Side-chain chemistry of a nanobody interface with a DUF6883 domain

A surface that places charged side chains beside greasy ones sets a binder a difficult chemical problem: it must cover the nonpolar groups while leaving each charge with water or a polar partner. The site considered here, on a DUF6883 domain-containing protein from Cytophagales, is such a surface, and the binder is a nanobody (VHH). All structures and binding effects described below come from computation, and none is an experimental result.

The target sequence is: MPGRENAIVEDSKIAGYLLNLQHPDGRSKAGFFLRAGFGLGQAEEFRELLLRQAMWHQVSKTEQTKFGTKYIIDGIVETPHHFSFNLRTVWMLGADSEQPKLVTAYPLTP

The starting nanobody is: QVQLQESGGGLVQPGGSLRLSCAASGTILSSYVTGWYRQAPGKERELVASIMSRGSTKYAESVEGRFTISRDNVKNTLYLQMNSLKPEDTAMYYCRDFRTLSWGQGTQVTVSS

Residues are numbered sequentially along each chain, without an antibody numbering scheme. The site centers on a helical stretch of the target carrying Glu44, Glu45, Arg47, Glu48, Leu51, Arg52, Met55 and Trp56. It extends to Glu5 and Asn6 near the amino terminus and to loop residues including Ala7, Pro80 and Gln99. Each step mutates the template, meaning the best design so far, and is judged against it.

The first step puts arginine in place of Ser50 in the binder's CDR2, and as a result predicted affinity decreases sharply. The serine hydrogen-bonds to the target's Trp56 and lies against its ring, whereas the variant has no reliable bound arrangement. Arginine can stack on tryptophan in other settings, but here it probably cannot reproduce the close polar contact of a small hydroxyl.

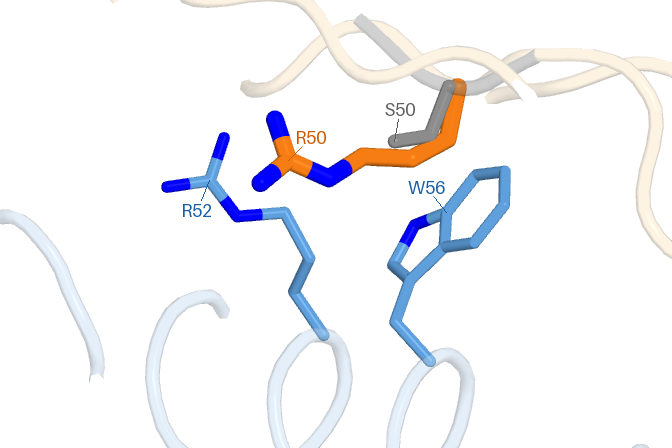
Arginine in place of Ser50, laid onto the template's pose near target Arg52 and Trp56, with the old side chain gray, the new one orange and target residues blue. Throughout, dashed lines are the polar contacts of just the one model drawn; the discussion ignores those that don't recur across predictions.

With tyrosine in place of Ser53, also in CDR2, predicted binding trails far behind that of the template. The serine hydrogen-bonds to the target's Glu48 through both backbone and side chain, and without it the complex cannot be modelled with confidence. Tyrosine retains a hydroxyl but holds it much farther from the backbone, likely too far to share the same carboxylate.

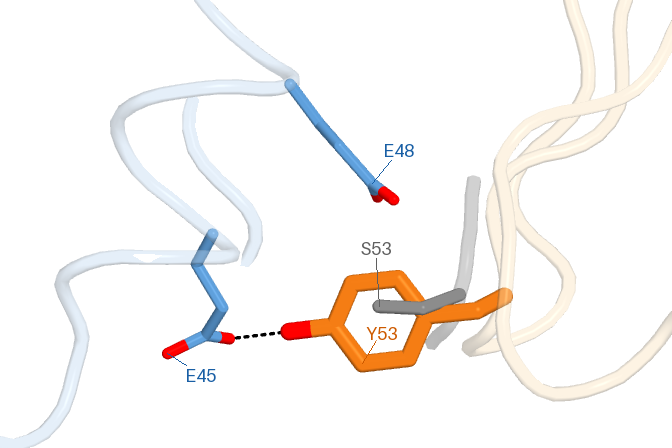
Tyrosine in place of Ser53, with target Glu45 and Glu48.

With arginine in place of Tyr32 in CDR1, the modelled association seems to deteriorate. The tyrosine ring rests on the target's Arg47, Glu48 and Leu51, while arginine only grazes Glu48. The backbone hydrogen bond from the binder's Val33 to Glu48 also disappears, and the binder's Arg99 comes close to the like charge of Arg47. A new contact between binder Lys58 and target Arg52 does not compensate. A broad ring appears to cover this patch better than a flexible cation does.

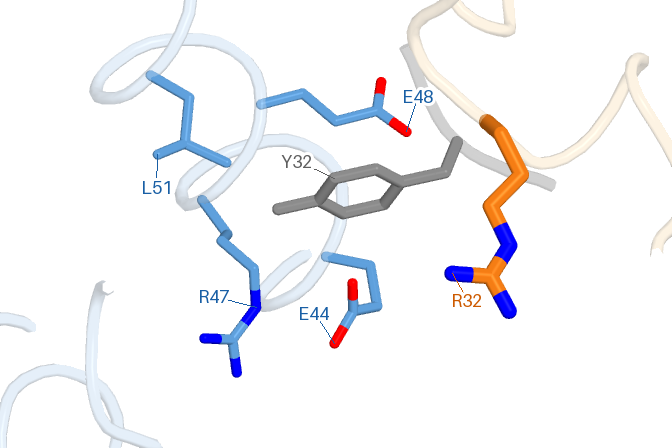
Arginine in place of Tyr32, with target Glu44, Arg47, Glu48 and Leu51.

Lysine in place of the neighboring Val33 is predicted to disfavor binding strongly. Valine packs against the target's Glu48 and hydrogen-bonds to it through the backbone, but the lysine variant finds no dependable pose. Although the glutamate might seem to invite a positive charge, target Leu51, Arg52 and Met55 are also near, and an amine would plausibly be poorly solvated among them.

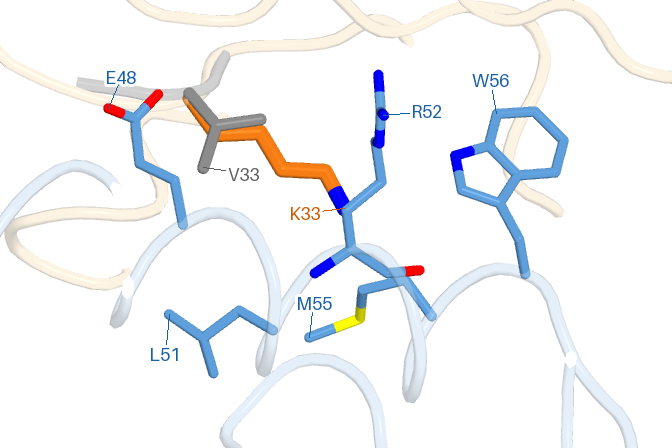
Lysine in place of Val33, laid onto the template's pose, with target Glu48, Leu51, Arg52, Met55 and Trp56.

As a result of glutamine in place of Met52 in CDR2, computed affinity falls steeply. Methionine lies against the target's Glu48 and Arg52, and the variant's placement is too uncertain to assign contacts. The two side chains are similar in length, which points to polarity as the likely cause. Even charged residues have hydrocarbon stems, and a thioether covers these more readily than an amide.

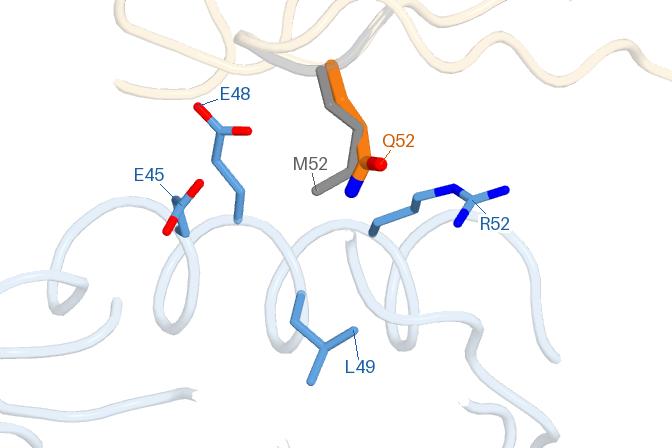
Glutamine in place of Met52, with target Glu45, Glu48, Leu49 and Arg52.

Predicted binding by the variant with lysine in place of Ser53 falls far short of the template's. As with tyrosine, no trustworthy complex replaces the one in which serine grips the target's Glu48. The position therefore seems to depend on a short hydrogen-bond donor, for which a complementary charge on a long chain is no substitute.

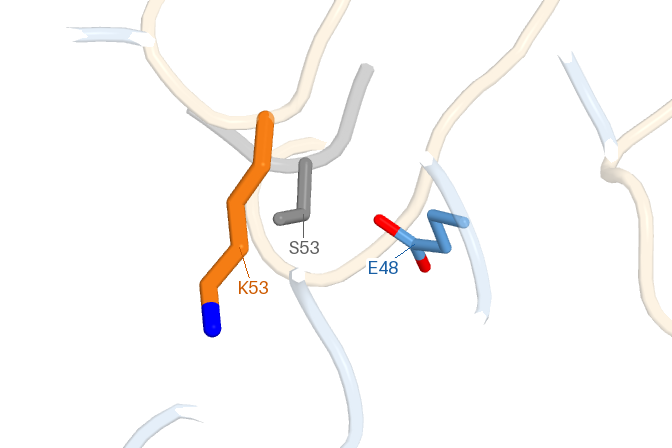
Lysine in place of Ser53, with target Glu48.

With glutamine in place of Leu101 in CDR3, the predicted association improves. Leucine merely packs against the target's Asn6 and Gln99. Glutamine still leans on Asn6 and adds hydrogen bonds to its backbone and to Gln99, suggesting that an amide better matches this polar corner. Elsewhere, binder Lys58 settles against target Arg52 and binder Arg99 forms a salt bridge with target Glu44, so the benefit may not be wholly local. This variant becomes the template.

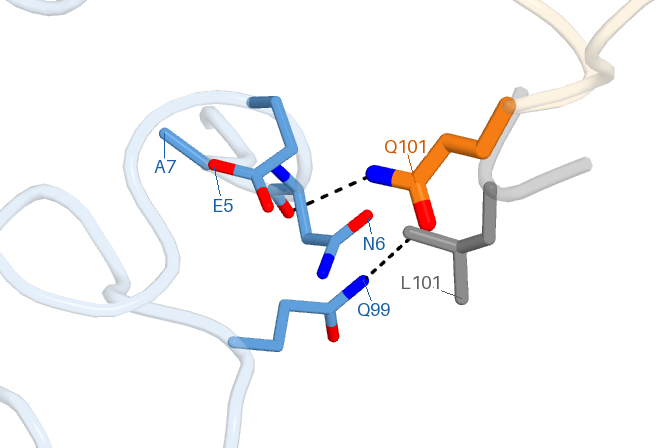
Glutamine in place of Leu101, with target Glu5, Asn6, Ala7 and Gln99.

Alanine in place of Ser50 strongly disfavors binding in the model. The serine's hydrogen bond and packing with target Trp56 give way to a complex with no well-defined pose. Because alanine differs only by lacking the hydroxyl, crowding cannot explain this result. Taken with the arginine variant, it suggests that the hydroxyl itself matters.

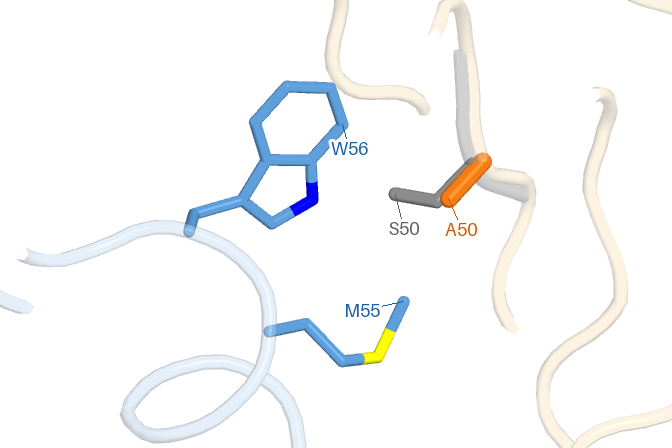
Alanine in place of Ser50, laid onto the template's pose, with target Met55 and Trp56.

As a result of leucine in place of Val33, predicted affinity increases greatly. In the current template, valine touches the target's Glu48 and Met55 but lacks its earlier backbone hydrogen bond. Leucine restores that bond to Glu48 and packs against Glu48, Leu51 and Arg52, while giving up Met55. Its extra reach probably fills space along the helix without introducing the charge that lysine brings. Leu33 joins Gln101 in the template.

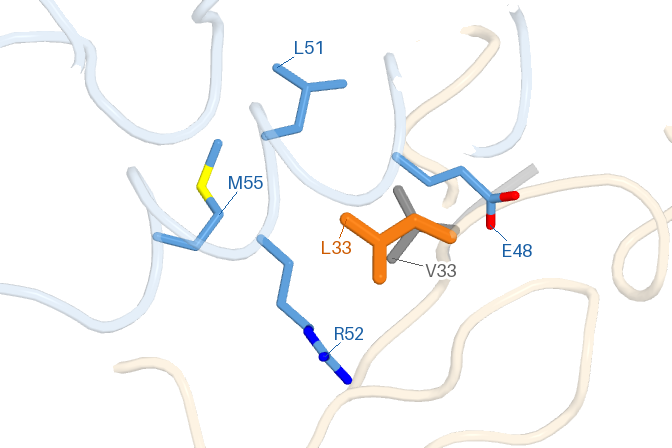
Leucine in place of Val33, with target Glu48, Leu51, Arg52 and Met55.

Modelled binding by the variant with tyrosine in place of Phe98, in CDR3, resembles that of the template. Either ring packs against the target's Met55, and the added hydroxyl gains no evident partner. The ring is presumably what counts, and phenylalanine stays.

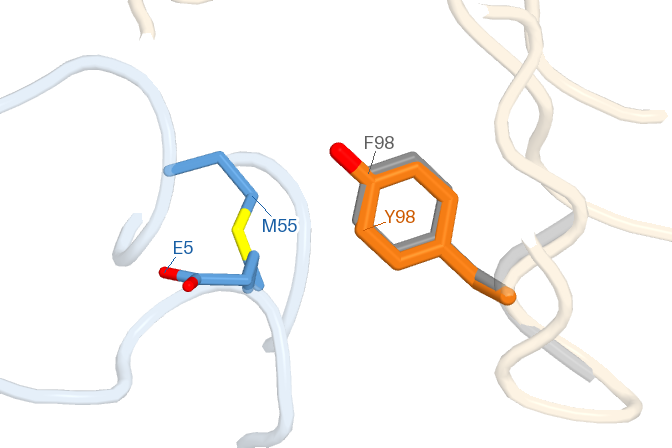
Tyrosine in place of Phe98, with target Glu5 and Met55.

With lysine in place of Arg54 in CDR2, the computed association seems to hold. Both residues lie against the target's Glu45 and form a salt bridge with it. Either long, positive side chain apparently serves, and the template keeps arginine.

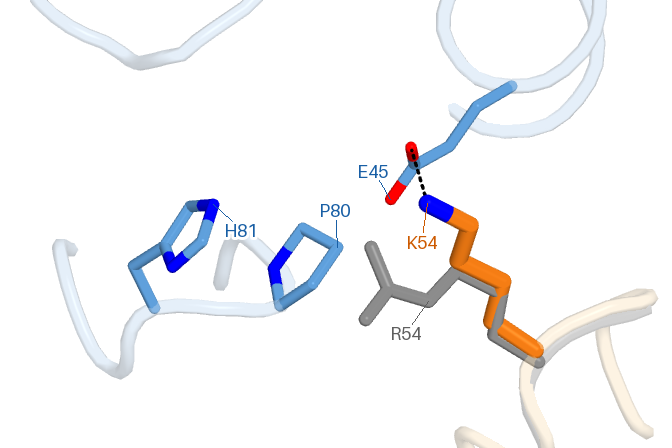
Lysine in place of Arg54, with target Glu45, Pro80 and His81.

Glutamine in place of Thr57, further along CDR2, has a neutral influence on predicted binding. Old and new residues alike only brush the target's Arg52, so the longer amide seems to have little to engage. The mutation is not carried forward.

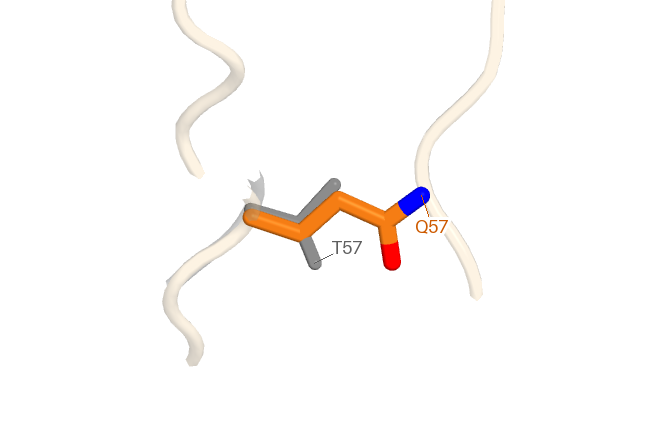
Glutamine in place of Thr57, with no target residue near enough to be drawn.

As a result of aspartate in place of Leu33, expected affinity drops sharply. Aspartate keeps the backbone hydrogen bond and packing with target Glu48 and gains a salt bridge with Arg52, but it loses Leu51 and brings its negative charge close to that of Glu48. The binder's Tyr32 also leaves Arg47 and Leu51, and its Met52 leaves Glu48. New contacts from binder Tyr37, Ser56 and Phe98 to target Met55, Glu78 and Arg52, respectively, do not make up the difference. Repulsion and lost nonpolar packing probably outweigh the salt bridge.

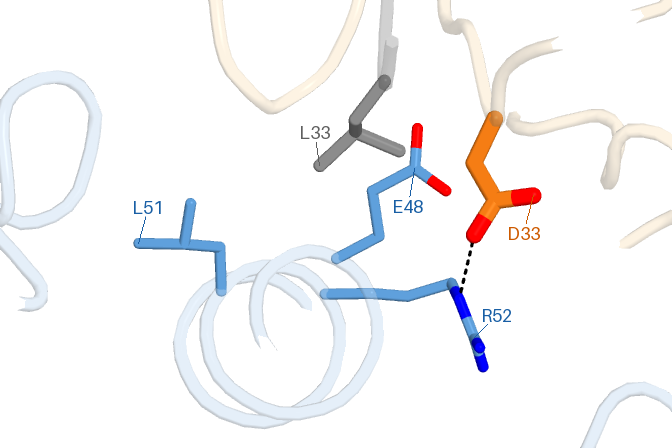
Aspartate in place of Leu33, with target Glu48, Leu51 and Arg52.

Predicted binding by the variant with isoleucine in place of Leu33 trails that of the template. Isoleucine preserves the backbone hydrogen bond and the packing against target Glu48 and Arg52, but does not reach Leu51. Since the two residues are isomers, shape is the likely explanation: isoleucine, like valine, branches next to the backbone, whereas leucine carries its bulk farther out.

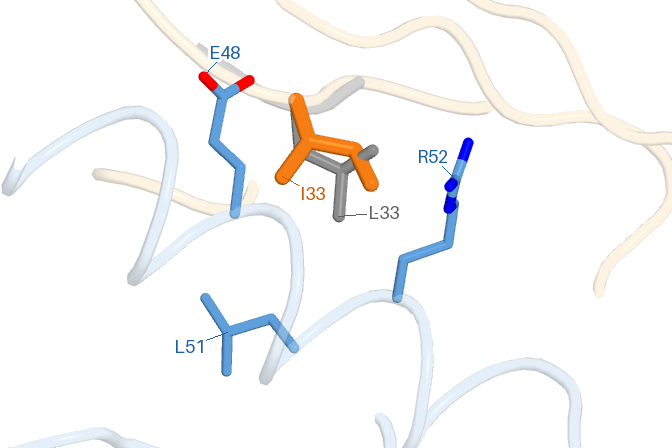
Isoleucine in place of Leu33, with target Glu48, Leu51 and Arg52.

With asparagine in place of Leu33, the modelled association deteriorates severely. Leucine's fit against target Glu48, Leu51 and Arg52 is replaced by no convincing bound state. Asparagine is uncharged and branches where leucine does, so this position appears to need nonpolar character as well as shape.

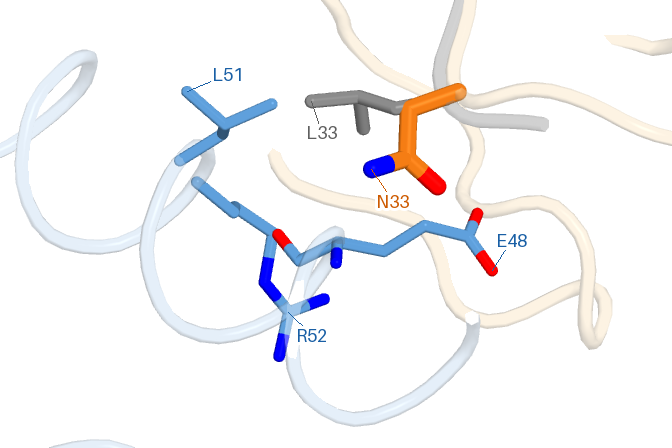
Asparagine in place of Leu33, laid onto the template's pose, with target Glu48, Leu51 and Arg52.

Leucine in place of Phe98 is predicted to disfavor binding. It still packs against the target's Met55, and the binder's Leu33 gains a contact there too, so the contacts alone do not explain the loss. Given that tyrosine is tolerated, a flat aromatic face may suit the methionine better than a smaller aliphatic group.

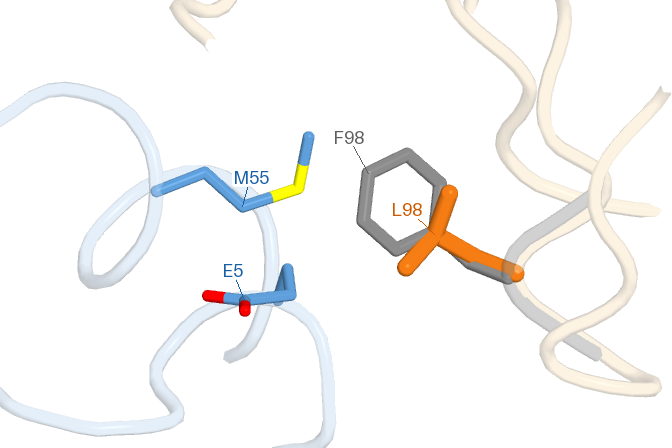
Leucine in place of Phe98, with target Glu5 and Met55.

With tryptophan in place of Tyr59, at the end of CDR2, predicted affinity holds. Each residue makes only glancing contact with the target's Trp56, and the larger ring evidently adds no useful packing. Tyrosine is retained.

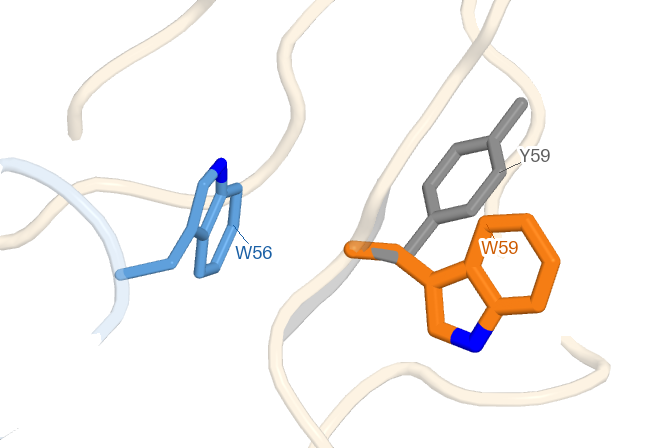
Tryptophan in place of Tyr59, with target Trp56.

Computed binding by the variant with serine in place of Arg96, in CDR3, lags far behind that of the template. Arginine hydrogen-bonds to the backbone of the target's Glu5 and to Asn6, whereas serine keeps no lasting contact with the target. It is probably too short to span the gap, leaving the amino-terminal segment without an important anchor.

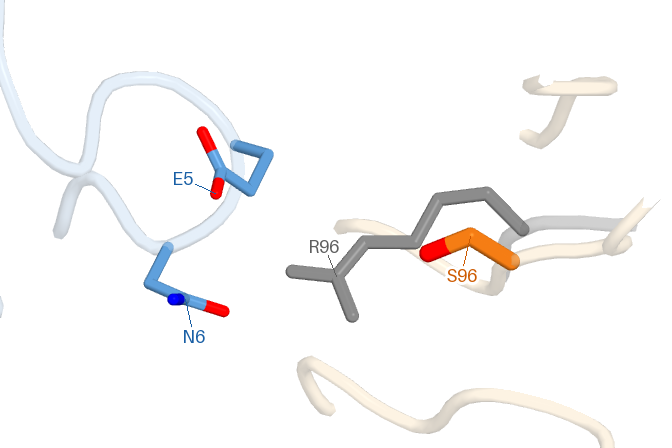
Serine in place of Arg96, with target Glu5 and Asn6.

With isoleucine in place of Tyr59, the predicted association seems unchanged. Isoleucine, like tyrosine and tryptophan, scarcely meets the target's Trp56. Tolerance of such different shapes suggests that this side chain contributes little to the interface, and the template stands.

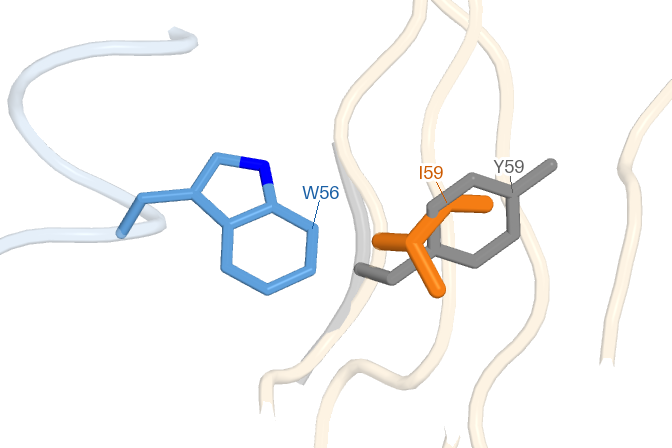
Isoleucine in place of Tyr59, with target Trp56.

The best design overall carries leucine in place of Val33 and glutamine in place of Leu101. It is predicted to bind far better than the starting nanobody, through a confidently modelled interface in which Gln101 also hydrogen-bonds to the backbone of target Ala7.

Its sequence is: QVQLQESGGGLVQPGGSLRLSCAASGTILSSYLTGWYRQAPGKERELVASIMSRGSTKYAESVEGRFTISRDNVKNTLYLQMNSLKPEDTAMYYCRDFRTQSWGQGTQVTVSS

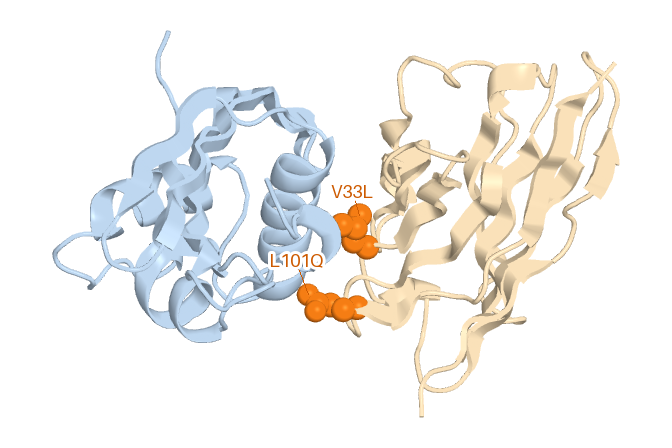
The whole final complex, with the target pale blue, the binder pale orange and the side chains that differ from the start shown as orange spheres.

For this target, the predictions favor a binder that covers the helix around Glu48, Leu51, Arg52 and Met55 with well-fitted, largely nonpolar side chains. On the binder, that means tyrosine at 32, leucine at 33, methionine at 52 and an aromatic ring at 98. They also favor precisely placed polar groups: serines at binder positions 50 and 53 for the target's Trp56 and Glu48, arginine at 96 for Glu5 and Asn6, and glutamine at 101 for Asn6, Ala7 and Gln99. Binder position 54 accepts arginine or lysine opposite target Glu45, while 57 and 59 are indifferent to the changes tried.

The predictions argue against charged, amide or beta-branched side chains at binder position 33, against replacing either key serine, against an amide at 52 and against shortening Arg96. Above all, they discourage adding a charge simply because the helix is rich in glutamate, since none of the positive residues tried at 32, 33 or 53 matches the neutral side chain it replaces.